Minibinder mutations against an endospore appendage protein

The site posed a mixed chemical problem: an exposed strand edge needed backbone hydrogen bonds, while the sheet beside it set hydrophobic side chains among charged ones. It belonged to an endospore appendages core domain-containing protein from Bacillales. All structures and binding outcomes here were computed, not measured.

Target sequence: MCGSKGFNDACCPSGQIFQEQLCGNFNGGIDGQEQIVWQAPVGDYFEGTFEIFNSASSTADVTGTITPTGTVGPIPPGFSMSVSALNPTAFTITAPAGTSGKFCITLYKRVLA

Starting 63-residue minibinder: DHRIIKRIREIIEEFFRNNPQFEGQDIPIIISVFDENGRFLAKYEAYAMIIDGELFYTIERIQ

Predicted starting complex, target first:
């Protein structure tokens, strides 16, 4: 497609970038939890930023895992950490017992206009 | 533009299809649209809810 009929300003159909933002909560409860809080097919998103805030009342560190590559934390109680990753397909939070907090994900995809 | 709104609807539907853990919650999703050069075009807010296994949502341009 690109490069066959392009003339002046555009080689391919114009595209747009969609930024999606969503936040949620996590809670390790009494037994601990390992939870996939977001996932998508390969190729849907070219970049994402994953943030975890571990509540000051938590009793342990919290860790996030970005598939296929990336780690957020370990994050001590009362602190936050943010990591960006290329081509993410999932975000998993490992919350030990007695932990709680918030997460935010910001995701980027290319969309043809 | 109706094409942008159609794409946002498709993205929301795909998001909840891939993330069933959000069923039963009123989930706000902020969608910002940029051109290919990174210039801001528009911002939308979508609220979504699953009722009896059906996805309902509204989309409103807020910028």
């Amino acid at each position: 497609m690109c490069g066959s009929k392009g003339f002046n300003d555009a080689c391919c159909p114009s595209g747009q970038i969609f930024q999606e933002q969503l936040c949620g909560n996590f809670n390790g409860g009494i037994d601990g939890q390992e939870q996939i809080v977001w996932q998508a097919p390969v190729g849907d998103y070219f970049e994402g930023t994953f943030e975890i805030f571990n509540s000051a009342s938590s009793t342990a560190d919290v860790t996030g895992t970005i598939t296929p590559t990336g780690t957020v934390g370990p994050i001590p109680p009362g602190f936050s950490m943010s990591v960006s990753a290329l081509n993410p397909t999932a975000f998993t939070i490992t919350a030990p017992a007695g932990t709680s907090g918030k997460f935010c994900i910001t995701l980027y995809k290319r969309v043809l206009a | 533009d109706h094409r942008i709104i159609k794409r946002i609807r498709e993205i929301i539907e795909e998001f909840f299809r891939n993330n069933p853990q959000f069923e039963g919650q009123d989930i706000p999703i902020i969608i910002s649209v940029f051109d290919e050069n990174g210039r801001f075009l528009a911002k939308y807010e979508a609220y979504a809810m699953i009722i009896d296994g059906e996805l309902f949502y509204t989309i409103e341009r807020i910028q």

At the start, the binder's first strand paired Ile30, Ser32 and Phe34 with the backbone of target Gln21, Gln19 and Ile17. Its first helix lay across the sheet, with Arg7, Ile8 and Ile11 around target Phe18, and Phe15 against target Leu22 and Trp38. Each mutant was made from the best design so far and compared with it, and only improvements were carried forward.

Ile11Lys, in the helix, was expected to reduce affinity. Isoleucine had rested against target Phe18, Glu20 and Lys109. Lysine lost the Glu20 contact and put its positive charge near Lys109, a likely source of repulsion. A new contact between binder Phe22 and target Phe103 did not compensate.

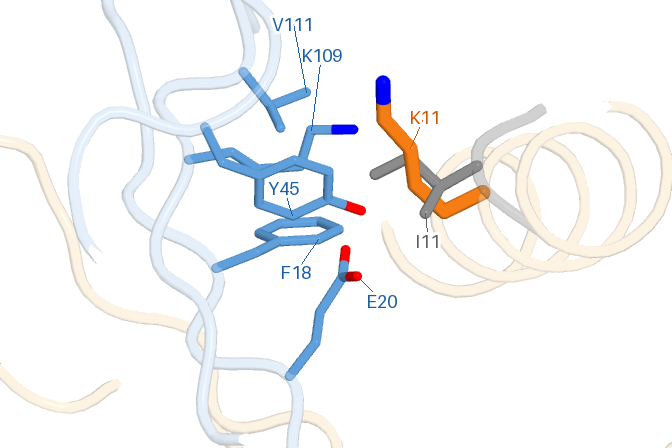
Ile11Lys, with the old side chain in gray, the new one in orange, and target residues including Phe18, Glu20 and Lys109 in blue. In every panel, a dashed line is a polar contact in that particular model; the text follows the consensus of the predictions, so the two can differ.

Leu41Ile, in the second strand, was expected to enhance affinity and was carried forward. Both isomers lay against target Gln16, so the contacts did not explain the gain. The preference of beta-branched residues for strands may have contributed.

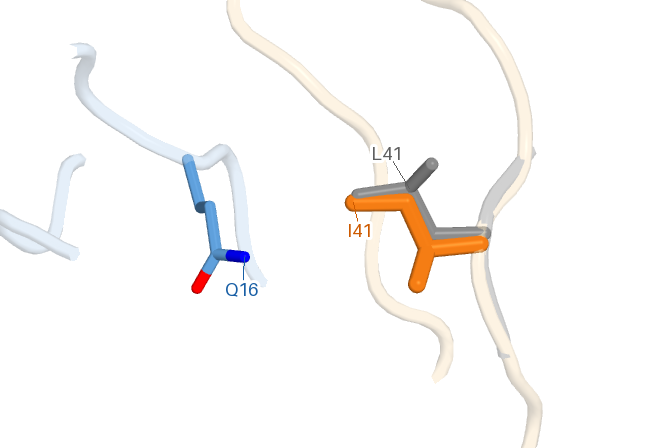
Leu41Ile beside target Gln16.

The mutant combining Ile11Met, Phe22Met and Tyr47Phe was expected to be a much weaker binder. The binder docked differently, with Met11 against target Ile75, Pro76, Phe79 and Met81. Loop residue 22 lost its contact with target Val37, and strand residue 47 had no lasting contact before or after. No single mutation could be blamed.

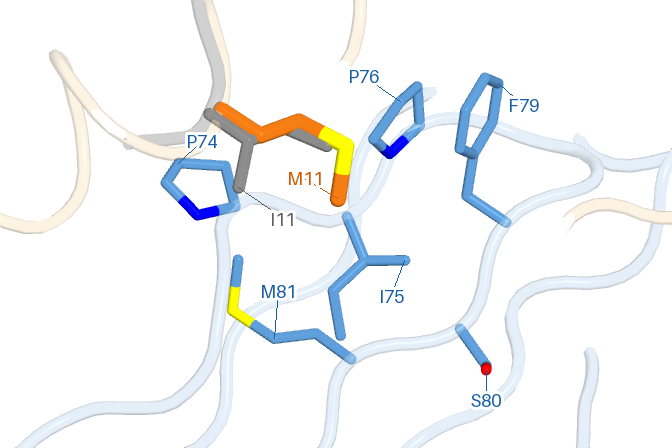
Ile11Met near target Ile75, Pro76, Phe79 and Met81, with the old binder overlaid on the new pose.

With Asn18Arg, at the end of the helix, predicted binding was weaker. Asparagine had made a backbone hydrogen bond with target Gln39 and fitted against Ala40 and Pro41. Arginine merely leaned on Gln39, and binder Glu14 lost its salt bridge to target Lys109, suggesting that the longer side chain unsettled the helix.

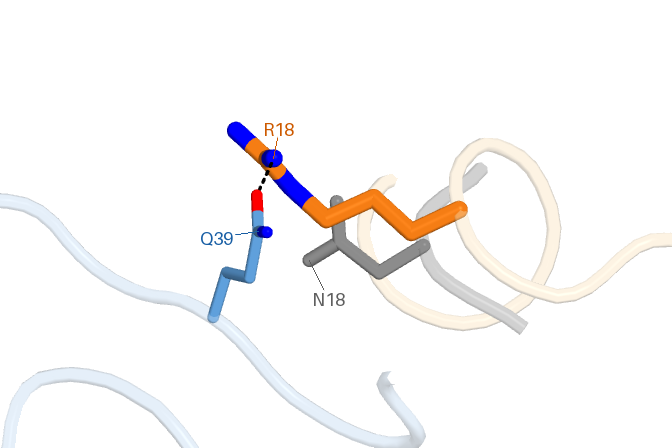
Asn18Arg beside target Gln39, with the old binder overlaid on the new pose.

His2Glu, Ile31Phe and Val33Ile together were expected to reduce affinity sharply. Strand residues 31 and 33 both left target Phe18 for another surface, where Phe31 grazed Ser80 and Met81, and Ile33 met Phe79. Helix residue 2 stayed out of the interface. Enlarging neighbouring side chains together may have crowded the original fit.

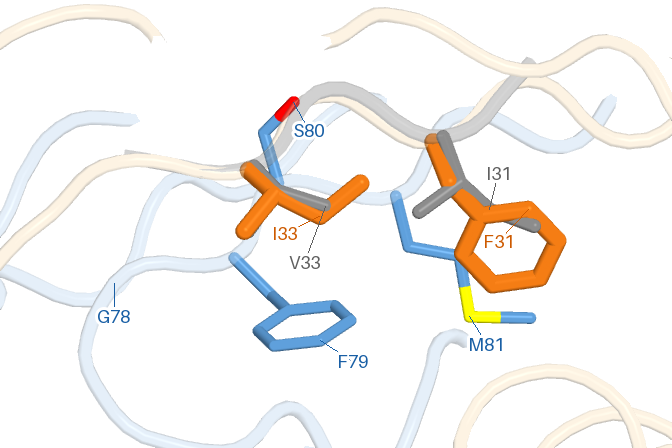
Val33Ile and Ile31Phe near target Phe79, Ser80 and Met81, with the old binder overlaid on the new pose.

For Ile11Phe, predicted binding was much weaker. The ring kept target Glu20 but traded Phe18 and Lys109 for Leu22 and Leu107. Despite new hydrogen bonds elsewhere, binder Phe15 lost target Trp38 and the Glu14 salt bridge broke. Hydrophobicity alone seemed insufficient here, and the ring was probably too bulky.

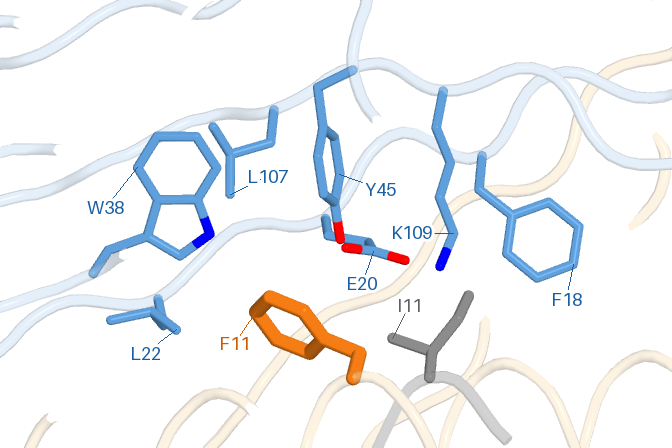
Ile11Phe among target Phe18, Glu20, Leu22, Leu107 and Lys109.

Ser32Thr left predicted binding essentially unchanged and was not kept. Threonine preserved the strand's backbone pairing and side-chain contact with target Gln19 and added a hydrogen bond to it, perhaps worth little in competition with water.

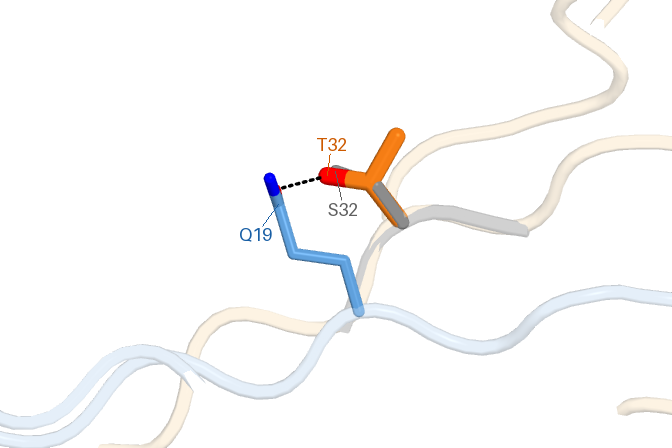
Ser32Thr beside target Gln19.

The mutant with Arg3Glu, Lys6Glu and Ser32Thr was expected to be a stronger binder and became the best design so far. Thr32 again hydrogen-bonded to target Gln19, while helix residues 3 and 6 had no persistent target contact before or after. Because Ser32Thr alone had been neutral, the charge reversals probably contributed, possibly through longer-range electrostatics.

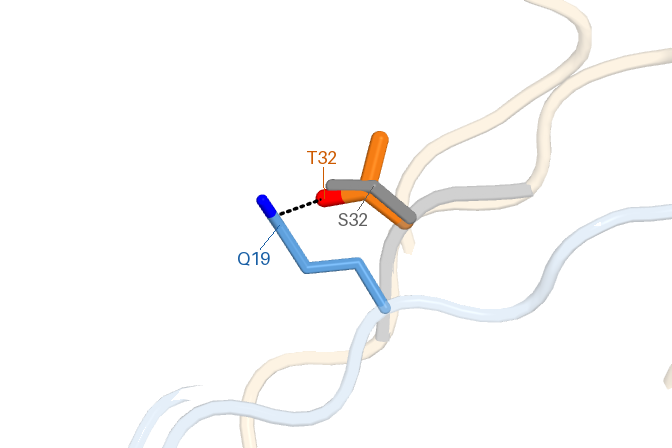
Ser32Thr in the combined mutant, with target Gln19.

Asn18Gln, Ile31Asn and Glu36Leu were expected to reduce affinity greatly. The binder could no longer be placed reliably, so its new contacts were unknown. The old residues had engaged target Gln39, Phe18 and Gly15, respectively. A polar amide beside the Phe18 ring was a plausible liability, but was not tested alone.

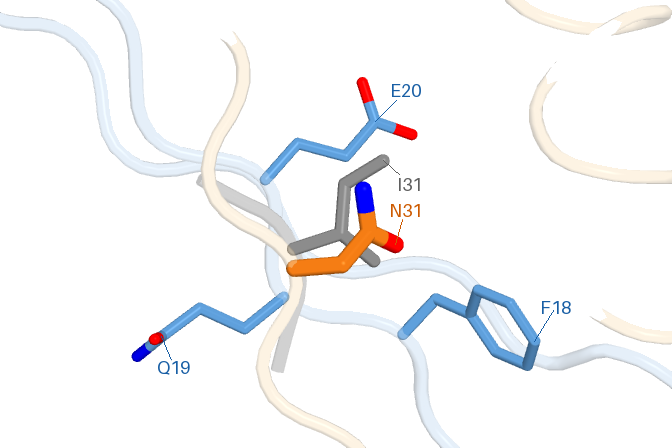
Ile31Asn near target Phe18, Gln19 and Glu20, with the mutant overlaid on the earlier design's pose.

With Asn18Pro, Ile29Val and Thr32Leu, predicted binding was far weaker, and no dependable docking emerged. Proline could have distorted the helix end near target Gln39, and leucine lacked the hydroxyl for bonding to target Gln19. Binder Ile29 had only brushed target Gln21. The three effects could not be separated.

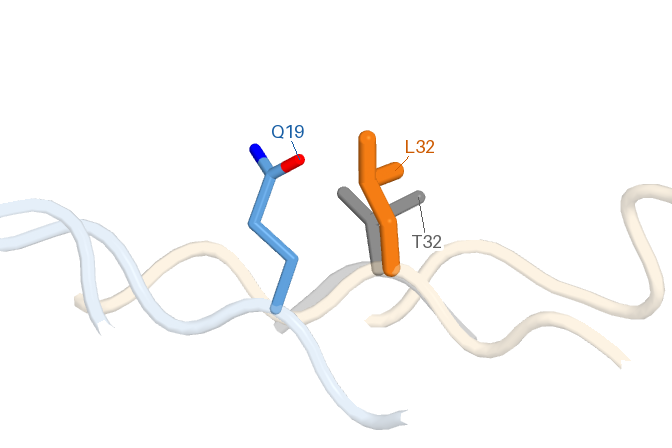
Thr32Leu beside target Gln19.

Phe15His, Pro28Glu and Ile31Phe were expected to enhance affinity, and all were carried forward. Helix residue 15 exchanged hydrophobic contact with target Leu22 and Trp38 for hydrogen bonds to Glu20 and Tyr45. Strand residue 31 shifted from target Phe18 to Glu20, while residue 28 stayed peripheral. Binder Ile11 lost target Glu20, and binder Phe22 loosened from target Val37. Histidine may have satisfied polar groups covered by the interface, although no mutant isolated it. Phe31, earlier part of a large predicted loss, was evidently acceptable in this company.

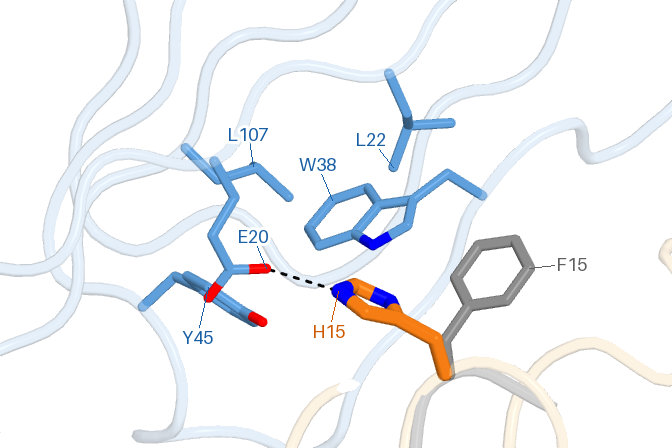
Phe15His among target Glu20, Leu22, Trp38 and Tyr45.

The mutant carrying Asn18Ile, Gln21Ser and Phe34Ile was expected to be a weaker binder. Binder residues 18 and 34 kept their backbone hydrogen bonds, though Ile18 lost target Ala40. In the binder's loop, Ser21 lost the bond that glutamine had made to the backbone of target Ile36, so its shorter reach may have been part of the cost.

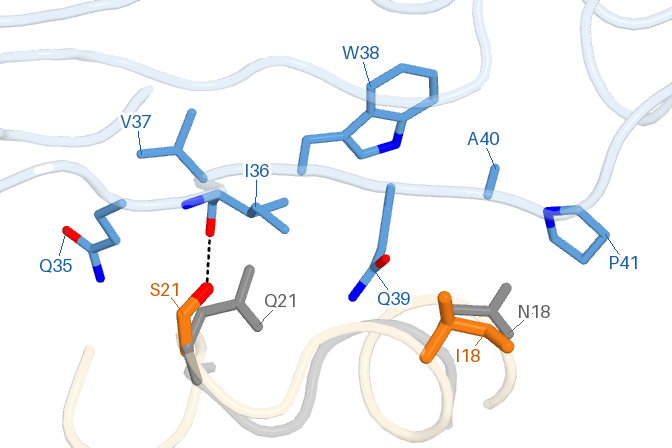
Asn18Ile and Gln21Ser along the target segment from Gln35 to Pro41.

Glu10Leu, Phe22Trp and Ile27Phe were expected to leave affinity about the same and were set aside. In the loop, Trp22 turned a faint contact with target Val37 into a hydrogen bond to its backbone and also met target Trp38. Binder Phe27 only skimmed target Cys23, and residue 10 remained uninvolved. The contacts did not explain the lack of gain.

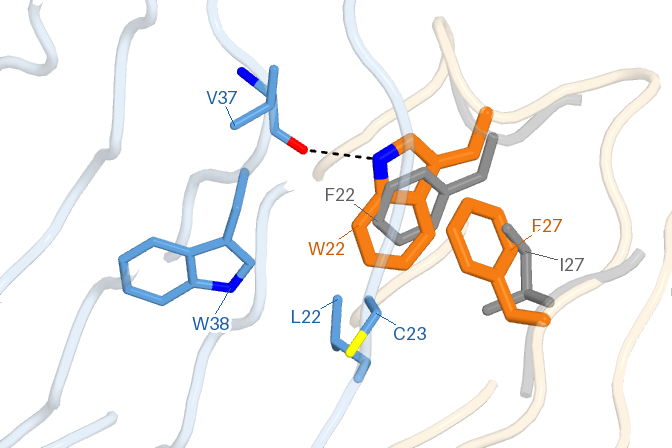
Phe22Trp and Ile27Phe near target Leu22, Cys23, Val37 and Trp38.

With Ile8Leu, Ile11Gln and Phe31Ala, predicted binding was weaker. Leu8 still reached target Phe18, but Gln11 gave up that ring while gaining a hydrogen bond to target Glu20. Ala31 lost Glu20 and only grazed target Gln19. The new bond probably could not repay the loss of nonpolar bulk at the centre of the interface.

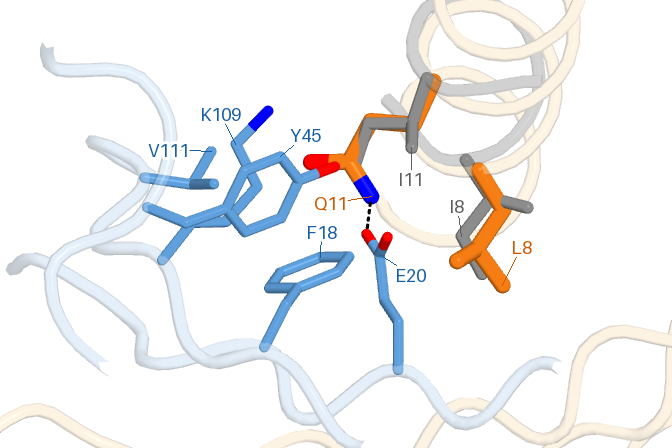
Ile11Gln and Ile8Leu near target Phe18, Glu20 and Lys109.

Phe34Lys made no appreciable difference to predicted binding and was not retained. Backbone pairing with target Ile17 survived, although binder Thr32 lost its extra bond to target Gln19. Position 34 appeared to work mainly through its backbone.

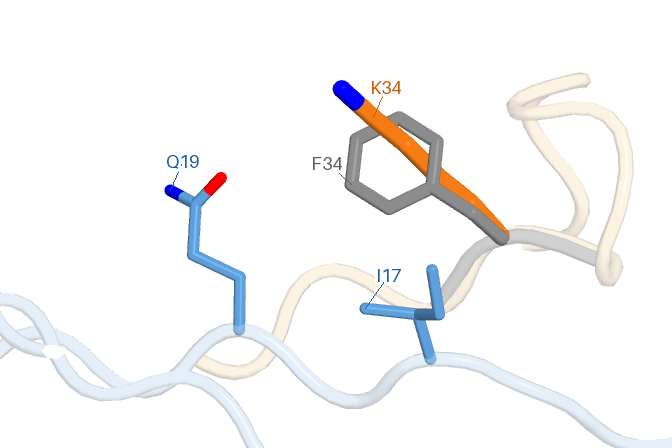
Phe34Lys beside target Ile17 and Gln19.

Glu36Leu, in the loop after the first strand, was expected to give similar affinity and was not kept. Leucine replaced backbone bonding to target Gly15 with close contact against Ser14, Gly15, Gln16 and Leu112. Binder Glu14 regained its salt bridge, while Ile41 lost target Gln16. These exchanges apparently balanced.

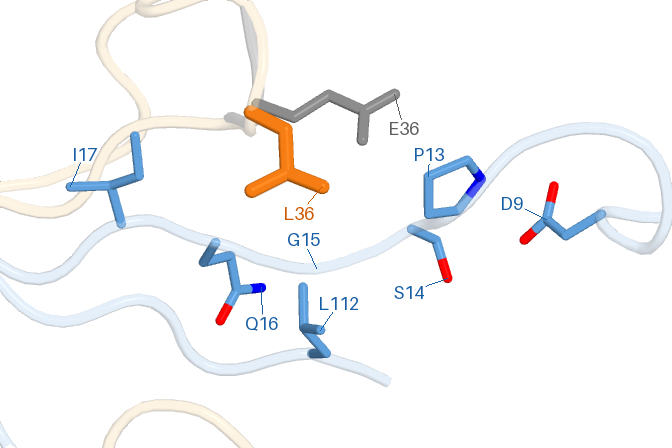
Glu36Leu among target Ser14, Gly15, Gln16 and Leu112.

Ile29Trp, Phe31Val and Glu36Val were expected to reduce affinity. Strand residues 29 and 31 left target Glu20 for Leu22 and Phe18, respectively, and Val36 touched target Gly15 without the backbone bond. Binder Ile11 regained target Glu20, but Ile8 lost target Phe18. Redistributing bulk along the strand may have disturbed the adjacent helix.

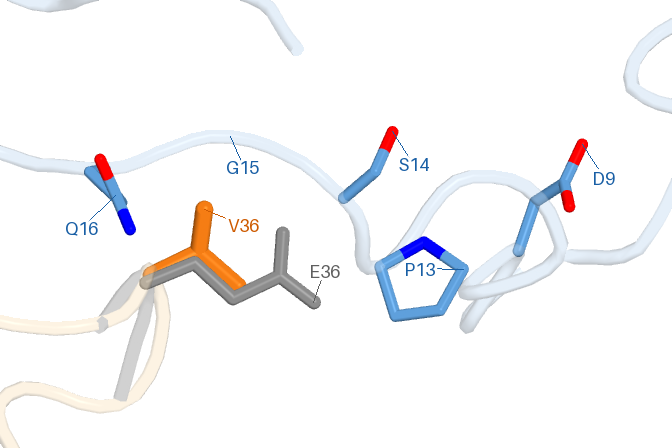
Glu36Val near target Ser14, Gly15 and Gln16.

The mutant with Arg7Tyr, Asn19Leu and Ile30Tyr was expected to be a far weaker binder. Tyr7 kept target Phe18 and Val111, and Tyr30 stayed paired with target Gln21. Loop residue 19 lost target Trp38 and its bond to the Gln39 backbone, resting instead against Ile36 and Gln39. Binder Asn18 also lost target Pro41, and Thr32 its side-chain contacts with target Gln19. Removal of the Asn19 amide was a plausible but unproven cause.

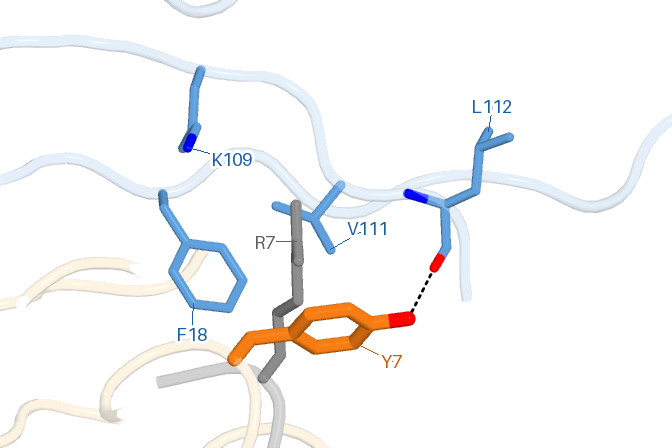
Arg7Tyr among target Phe18, Lys109, Val111 and Leu112.

The best design overall carried Arg3Glu, Lys6Glu, Phe15His, Pro28Glu, Ile31Phe, Ser32Thr and Leu41Ile, and was expected to be a far stronger binder than the starting design.

Final sequence: DHEIIERIREIIEEHFRNNPQFEGQDIEIIFTVFDENGRFIAKYEAYAMIIDGELFYTIERIQ

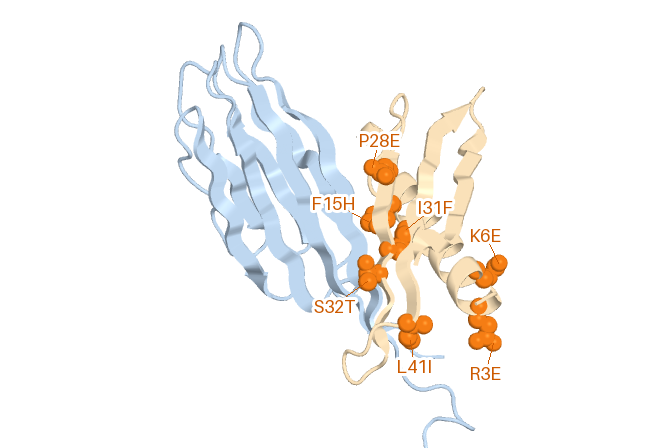
The final complex, with the target in pale blue, the binder in pale orange, and side chains that differ from the start as orange spheres.

The predictions favored a binder that paired strand positions 30, 32 and 34 with the target's edge and surrounded target Phe18 with Ile4, Arg7, Ile8, Ile11 and Val33. They favored His15 and Phe31 around target Glu20, introduced together with Glu28, giving that carboxylate a hydrogen-bond partner and a large neighbour. The binder's Asn18, Asn19 and Gln21 held the target segment from Ile36 to Pro41, and every mutant that replaced one fared worse, though usually alongside other mutations. Isoleucine was preferred to leucine at binder position 41, and glutamates at 3 and 6 helped in combination with Thr32. Lysine at 34 and leucine at 36 were tolerated.

The predictions argued against a positive charge or a bulky ring at binder position 11, against arginine at 18 and, less directly, against small or polar residues at 31. They favored preserving the hydrophobic cluster and the amides at the helix end over adding contacts at the rim.